# Side-chain changes in a minibinder against a Copia-like domain

The starting design is a 69-residue minibinder that lays two helices against its target, a retrotransposon Copia-like N-terminal domain-containing protein from Paniceae. All structures and binding effects described here are computed, not measured.

Target sequence: MMTSGSVNYEDLLSTIETFNGTNFPKWNKEVHAVLKVLDLDYALCEDKLVAPPANAKSYDEQMRKYNSNLEKWKHSNKLGKMVIKQSTSVAIRVLPCIKNDEGLSAKEFLNSIEDMRSGLPSVRIPIPY

Starting design: SKVKRKMRFVRGLLIIVKKLFKQGHPKAKSYLEIVKEEVLDTRNEMPVSDAQRAELNSMIAQLDAMLAQ

A model of the two together, with the target as the first chain:
């Protein structure tokens, strides 16, 4: 009802510019914009939540909020990584840091993509001898 | 084309944030600002046609009207 009647989410996600190794800032901005307006940017922007300590004031209430927010964060993380992968080119998706995202948050995953971009073919041009 | 893709992108974003705003979503105004930035980037940085520019200006007017409420 909120957005489902007029916009197919799969169609919207397919309009994100494809990351090809040379366009990280522009691509990253579009990924953030889409996920933010869908309320799915939590794991892109924030580290995984830490449980309240056992001696916390109002522990039961804090645990309820923690569990609720953690579920939202986990949902954002799963879908966020999926969107990131699907908006990269096939050549990029076979790279180890893209293939092996297990254990990474969506935020860490984006950081690893940013960090590796200097080694991509489109960033390095061999100088003919 | 890159412009045609971007037009579809910003149209989709606009539809979503208009619904959130009408529904009173507490973050709706911040999302309107994000969409406005994307619309402005398209108009200012891409080789849009006269028709596309008119559509983008209409989007900006709609966003500004909602932000002013």
């Amino acid at each position: 009802m909120m957005t489902s009647g007029s916009v197919n989410y799969e169609d919207l996600l397919s309009t994100i510019e494809t990351f090809n190794g040379t366009n990280f800032p522009k691509w990253n901005k579009e990924v953030h914009a889409v996920l933010k307006v869908l309320d799915l940017d939590y794991a892109l922007c924030e580290d995984k939540l830490v449980a309240p300590p056992a001696n916390a004031k109002s522990y039961d209430e804090q645990m309820r909020k923690y569990n609720s927010n953690l579920e939202k964060w986990k949902h954002s993380n799963k879908l966020g990584k999926m969107v990131i992968k699907q908006s990269t080119s096939v050549a990029i998706r076979v790279l180890p840091c893209i293939k092996n995202d297990e254990g990474l948050s969506a935020k860490e995953f984006l950081n690893s993509i940013e960090d590796m971009r200097s080694g991509l073919p489109s960033v390095r041009i061999p100088i003919p001898y | 084309s890159k412009v045609k893709r971007k037009m579809r992108f910003v149209r989709g974003l606009l539809i979503i944030v208009k619904k959130l705003f009408k529904q009173g979503h507490p973050k709706a105004k911040s999302y309107l600002e994000i969409v406005k930035e994307e619309v402005l980037d398209t108009r200012n940085e891409m080789p849009v046609s006269d028709a596309q520019r008119a559509e983008l200006n209409s989007m900006i007017a709609q966003l500004d009207a909602m932000l002013a409420q």

On the binder's first helix, Phe9, Leu13, Ile16 and Val17 cover a largely nonpolar target surface that includes Leu12, Val34 and Val37. Binder Arg5 and Lys6 pair with target glutamates nearby. On the second helix, Tyr31 and Ile34 lie against target Lys36, while Glu37 and Asp41 form salt bridges with target Lys29.

Each mutant makes one change to the parent sequence, meaning the best design so far, and is compared with it.

## I34F

What happens when Ile34, on the binder's second helix, becomes phenylalanine?

The modelled interaction gets much weaker. The ring still rests against target Ala33 and Lys36, and binder Leu13 gains contact with target Val37. However, binder Glu37 loses its salt bridge to target Lys29, and binder Ile15 leaves target Val7. The extra bulk may disturb how both helices sit.

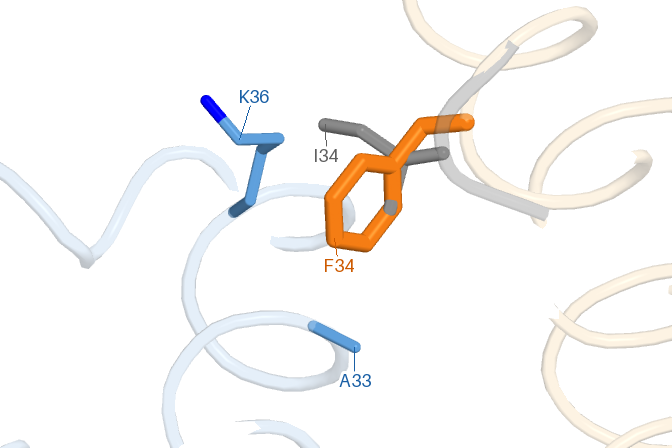
I34F beside target Ala33 and Lys36, with the old side chain in gray, the new one in orange and target residues in blue. The close-ups each come from a single predicted structure, whose polar contacts are dashed; the text goes by what most predictions agree on, which may be fewer bonds.

## R5L

How does leucine fare in place of Arg5, on the binder's first helix?

Predicted affinity decreases sharply. Arginine forms salt bridges with target Glu17 and Glu30 and a hydrogen bond to the backbone of target Thr15. A leucine side chain can do neither, which may explain why the mutant has no reliable placement on the target.

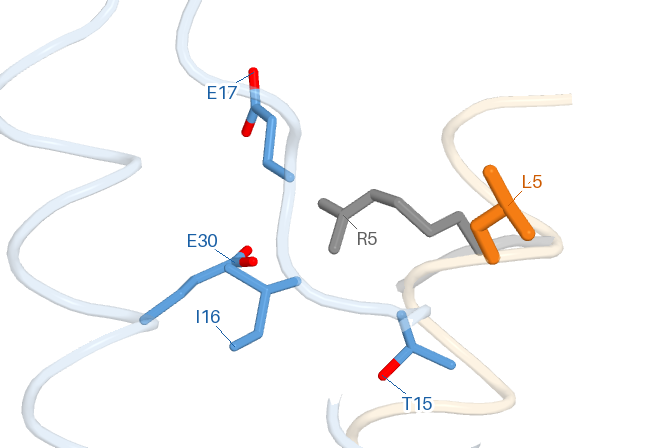
R5L laid onto the parent's pose, near target Thr15, Glu17 and Glu30.

## F9R

What if Phe9, on the binder's first helix, becomes arginine?

This change is predicted to weaken binding greatly. Arginine stays against target Thr15 and Glu30 and hydrogen-bonds to the latter's backbone, but the ring's contacts with target Ile16 and Val34 disappear and the binder shifts. A polar bond seems a poor exchange for that hydrophobic packing.

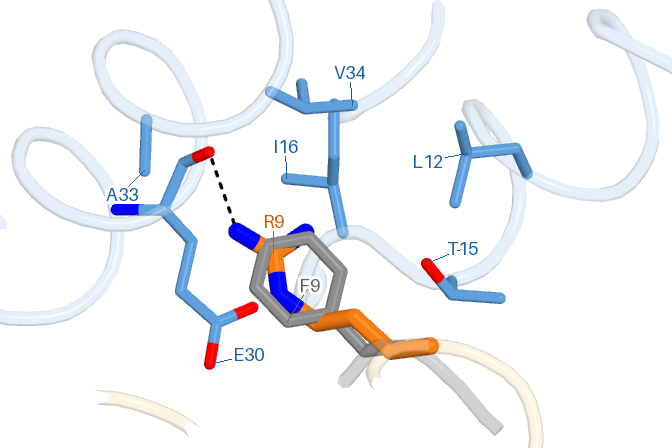
F9R among target Thr15, Ile16, Glu30 and Val34.

## F9T

And what does threonine do at the same binder position?

The predicted effect is strongly negative, and the binding arrangement becomes uncertain. Threonine is probably too short and polar to cover target Ile16 and Val34 as the ring does.

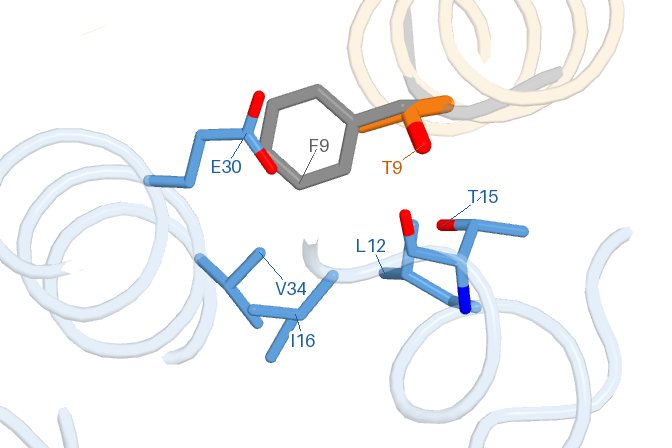
F9T overlaid on the parent's pose, with target Thr15, Ile16, Glu30 and Val34.

## R8H

What follows from replacing the binder's first-helix Arg8 with histidine?

The mutant is expected to be a much weaker binder. Arginine only grazes target Thr15, whereas histidine settles against target Tyr9. The binder shifts and its Ile15 loses target Val7, so the new contact may come at the expense of the overall fit.

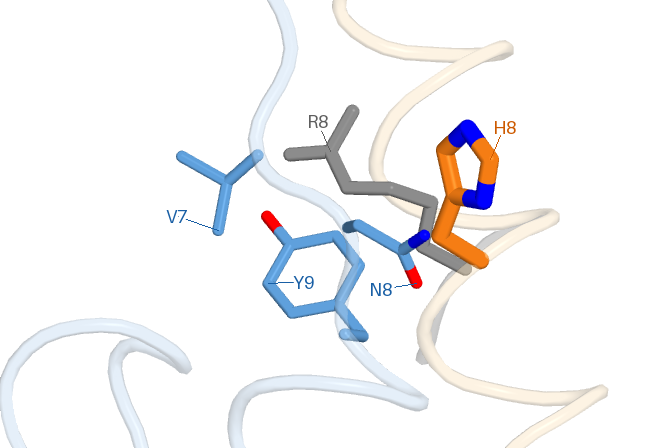
R8H near target Val7, Asn8 and Tyr9, with the parent laid onto the new pose.

## E38K

What comes of reversing the charge of Glu38, on the binder's second helix, with lysine?

The modelled interaction gets far weaker. Glutamate sits close to the like-charged target Glu30, but lysine forms no salt bridge there. The binder instead adopts a different pose, with Lys38 just brushing target Gly5. The added positive charge may be unwelcome near target Lys29, though the contacts do not settle the cause.

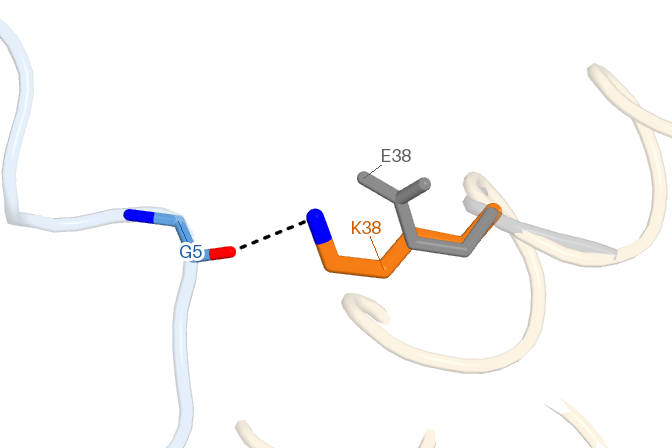
E38K near target Gly5, with the parent superimposed on the new pose.

## I34T

How does the binder respond when its Ile34 becomes threonine?

Predicted affinity increases. Threonine keeps the packing against target Ala33 and Lys36 and adds a hydrogen bond to that lysine, while binder Glu38 gains contact with target Ala33. A small side chain with a hydroxyl appears to suit this partly polar site. This mutant becomes the parent sequence.

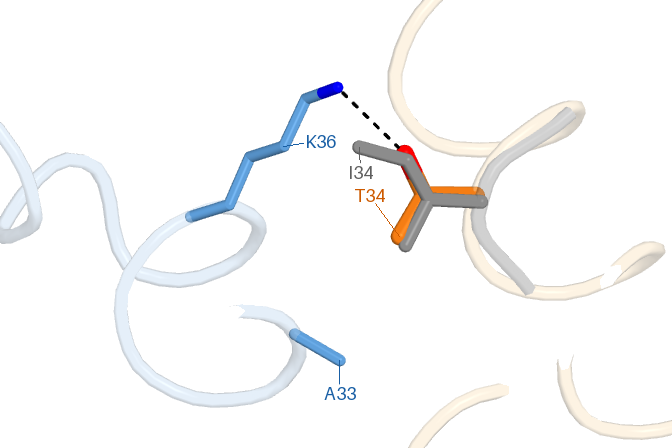
I34T beside target Ala33 and Lys36.

## K2R

Does it matter if Lys2, at the start of the binder's first helix, becomes arginine?

Predicted affinity stays about the same. Neither side chain holds a lasting contact with the target, and the charge is unchanged. The parent sequence keeps lysine.

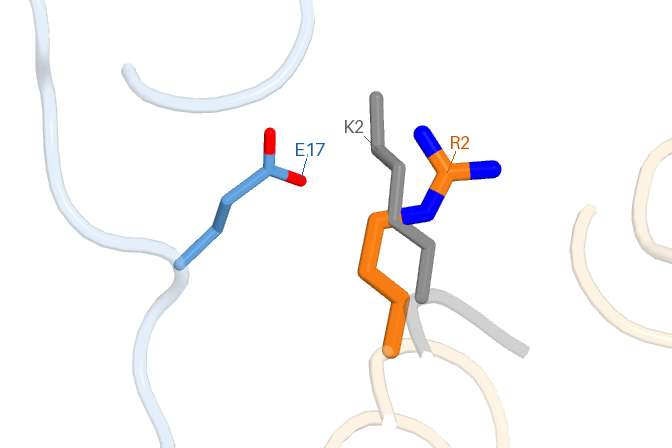
K2R shown with target Glu17.

## R5E

What is the effect of glutamate in place of binder Arg5?

It is predicted to weaken binding severely, and no dependable bound arrangement emerges. A negative charge replaces the positive one that pairs with target Glu17 and Glu30, probably turning attraction into repulsion.

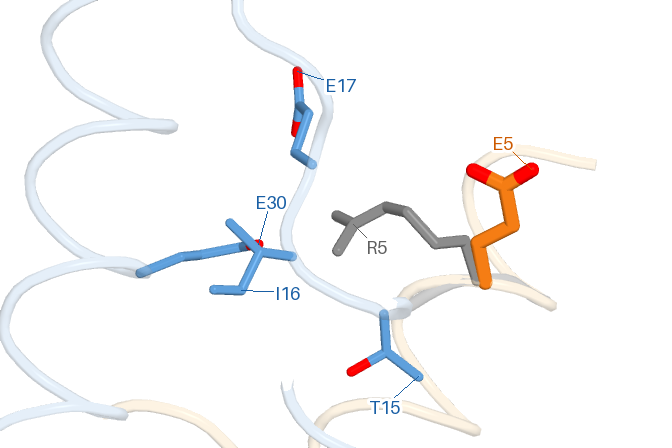
R5E placed on the parent's pose, near target Thr15, Glu17 and Glu30.

## R5K

What about lysine in place of binder Arg5?

The modelled interaction gets much weaker. Lysine touches target Thr15 and hydrogen-bonds to the backbone of target Ile16, but the salt bridges are gone. Positive charge alone seems insufficient: arginine's broad guanidinium group may be needed to span target Glu17 and Glu30.

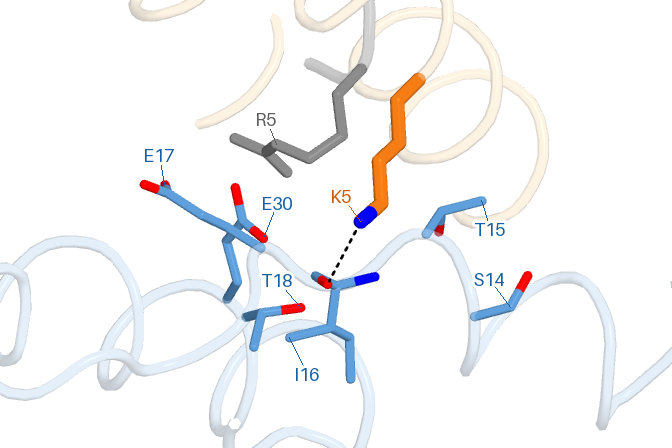
R5K among target Thr15, Ile16, Glu17 and Glu30.

## S30R

How does arginine fare in place of Ser30, on the binder's second helix?

Predicted affinity decreases steeply. Serine lightly touches target Lys36, while arginine finds no stable partner, and the binder's loop residue His25 loses a hydrogen bond to target Asp39. A long, positive side chain may fit poorly beside the target's lysine.

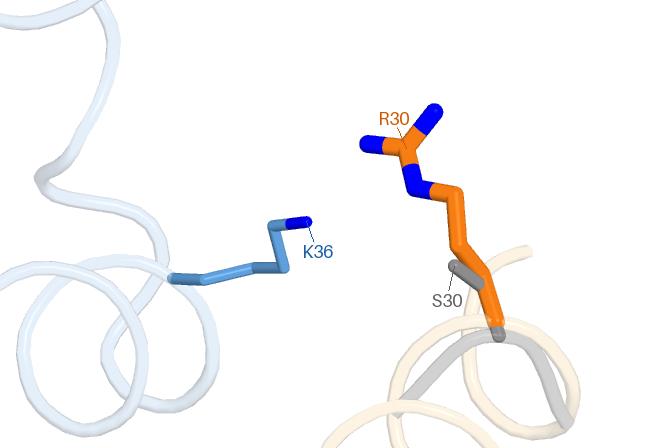
S30R shown with target Lys36.

## R5N

What happens when binder Arg5 becomes asparagine?

This mutant is expected to be a far weaker binder. Asparagine preserves the hydrogen bond to the backbone of target Thr15 but, being neutral, forms no salt bridges. Binder Phe9 also loses target Ile16, and binder His25 loses target Asp39. The backbone bond apparently cannot do arginine's job alone.

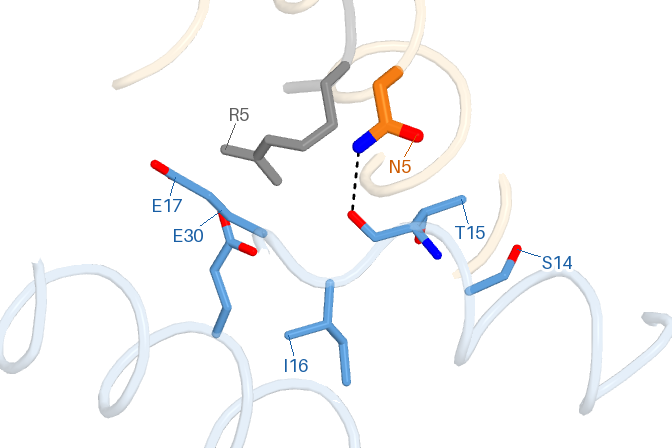
R5N among target Thr15, Ile16, Glu17 and Glu30.

## L20F

What does phenylalanine do in place of Leu20, on the binder's first helix?

The predicted effect is negative. Either residue only skims target Val37. Elsewhere, binder Lys27 and Glu38 gain salt bridges to target Asp39 and Lys29, respectively, while hydrogen bonds are lost from binder His25 to target Asp39 and from binder Tyr31 to the backbone of target Lys36. The ring may unsettle its neighbours without adding useful packing.

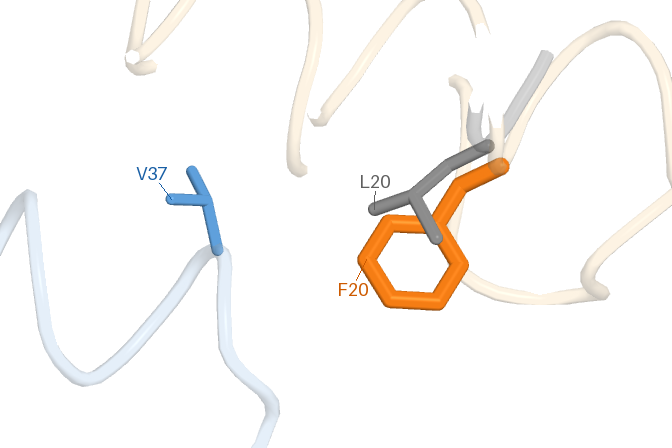
L20F beside target Val37.

## R5H

How does histidine compare with arginine at binder position 5?

Predicted affinity decreases greatly, and the mutant cannot be placed with confidence. Histidine is shorter and mostly uncharged at neutral pH, so it probably cannot reproduce arginine's pairing with target Glu17 and Glu30.

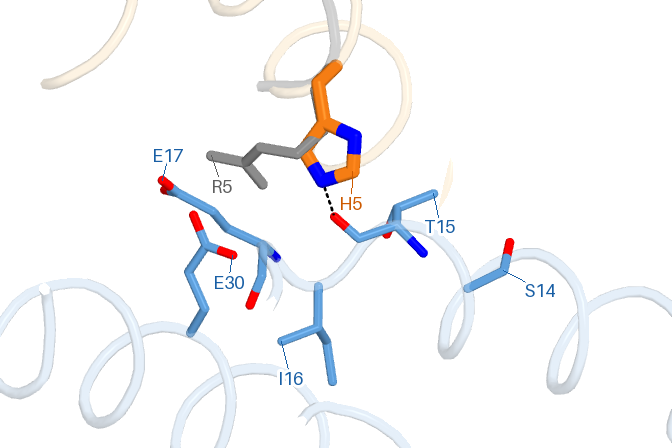
R5H shown with target Thr15, Glu17 and Glu30.

## V17L

What if Val17, on the binder's first helix, becomes leucine?

The change is predicted to weaken binding substantially. Valine rests against target Val37, but leucine makes no persistent target contact. Binder Leu13 and Lys27 gain contacts, yet binder Phe9 loses target Ile16, and binder His25 and Thr34 lose their hydrogen bonds to the target. This suggests that a slightly longer side chain here can rearrange much of the interface.

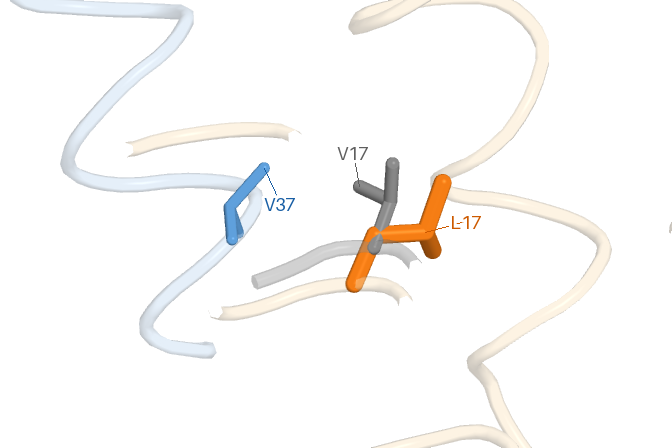
V17L shown with target Val37.

## Y31K

What results from replacing Tyr31, on the binder's second helix, with lysine?

The modelled interaction gets stronger. Lysine gives up some of the ring's packing but retains the contact with target Val37 and the hydrogen bond to the backbone of target Lys36. At target Asp39, a salt bridge replaces tyrosine's hydrogen bond, and this charge pairing plausibly explains the gain. Binder Leu13 also reaches target Val37. Y31K joins I34T in the parent sequence.

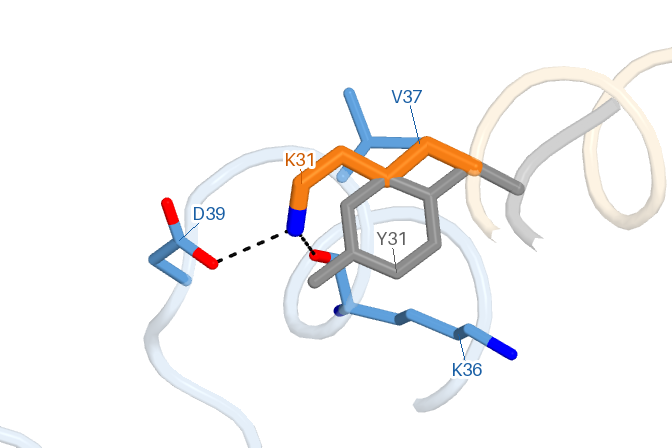
Y31K beside target Lys36, Val37 and Asp39.

## R11Q

How does glutamine fare in place of Arg11, on the binder's first helix?

The predicted effect is roughly neutral. Neither residue engages the target consistently, and although binder Ile15 loses contact with target Val7, this seems to cost little. The change is not carried forward.

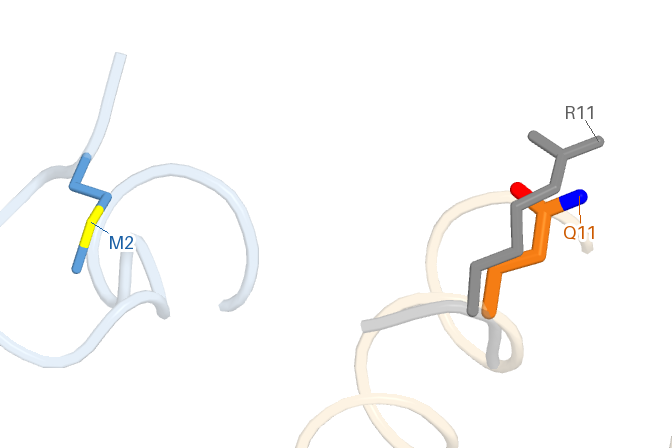
R11Q shown with target Met2.

## D41E

What happens when Asp41, on the binder's second helix, is lengthened to glutamate?

Predicted affinity is essentially unchanged. Either acid forms a salt bridge with target Lys29, whose flexible side chain probably accommodates the difference in reach. The parent sequence keeps aspartate.

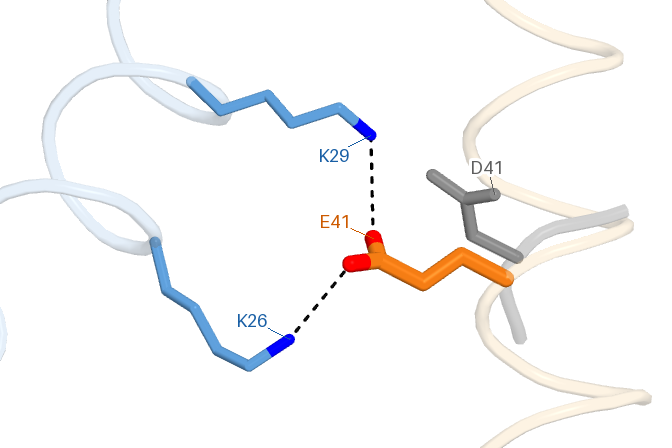
D41E near target Lys26 and Lys29.

## I15T

What does threonine do in place of Ile15, on the binder's first helix?

The modelled interaction remains about as strong. Isoleucine lies against target Val7, whereas threonine only brushes target Ser6 and Val7, suggesting that this packing contributes little. Isoleucine stays in the parent sequence.

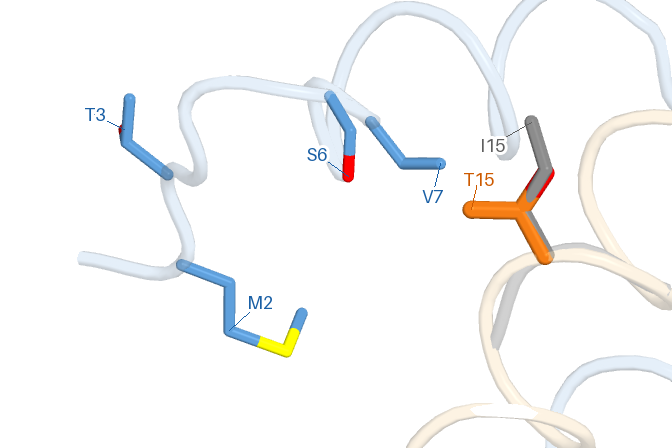
I15T near target Ser6 and Val7.

## The resulting design

The best design carries I34T and Y31K. It is expected to be a much stronger binder than the starting design, and its interface is predicted with confidence.

Final sequence: SKVKRKMRFVRGLLIIVKKLFKQGHPKAKSKLETVKEEVLDTRNEMPVSDAQRAELNSMIAQLDAMLAQ

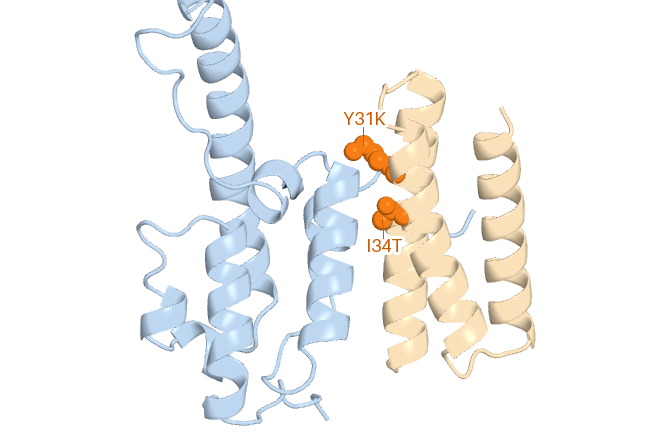
The whole final complex, with the target in pale blue, the binder in pale orange and the side chains changed by Y31K and I34T as orange spheres.

## What does this target want from a binder?

On the binder's first helix, the predictions favor arginine at position 5, where it links target Glu17, Glu30 and the backbone of Thr15. No replacement tried comes close, even lysine. They also favor a large hydrophobic side chain at position 9, with phenylalanine covering target Ile16 and Val34, and a compact valine at 17 against target Val37. Binder Leu13 and Ile16 complete this nonpolar face, though neither is varied here.

On the second helix, the predictions favor matched polar partners: lysine at 31 for target Asp39, a small hydrogen-bonding threonine at 34 for target Lys36, and acidic residues around target Lys29. Binder Glu37, Glu38 and Asp41 supply those acids, and glutamate serves about equally well at 41. Binder positions 2, 11 and 15 tolerate the changes tried.

The predictions argue against added bulk at binder positions 17, 20 and 34, histidine at 8, arginine at 30 and lysine at 38. Several of these changes create new contacts yet lower predicted affinity, so a gained contact has to be weighed against what moves or is lost across the rest of the interface.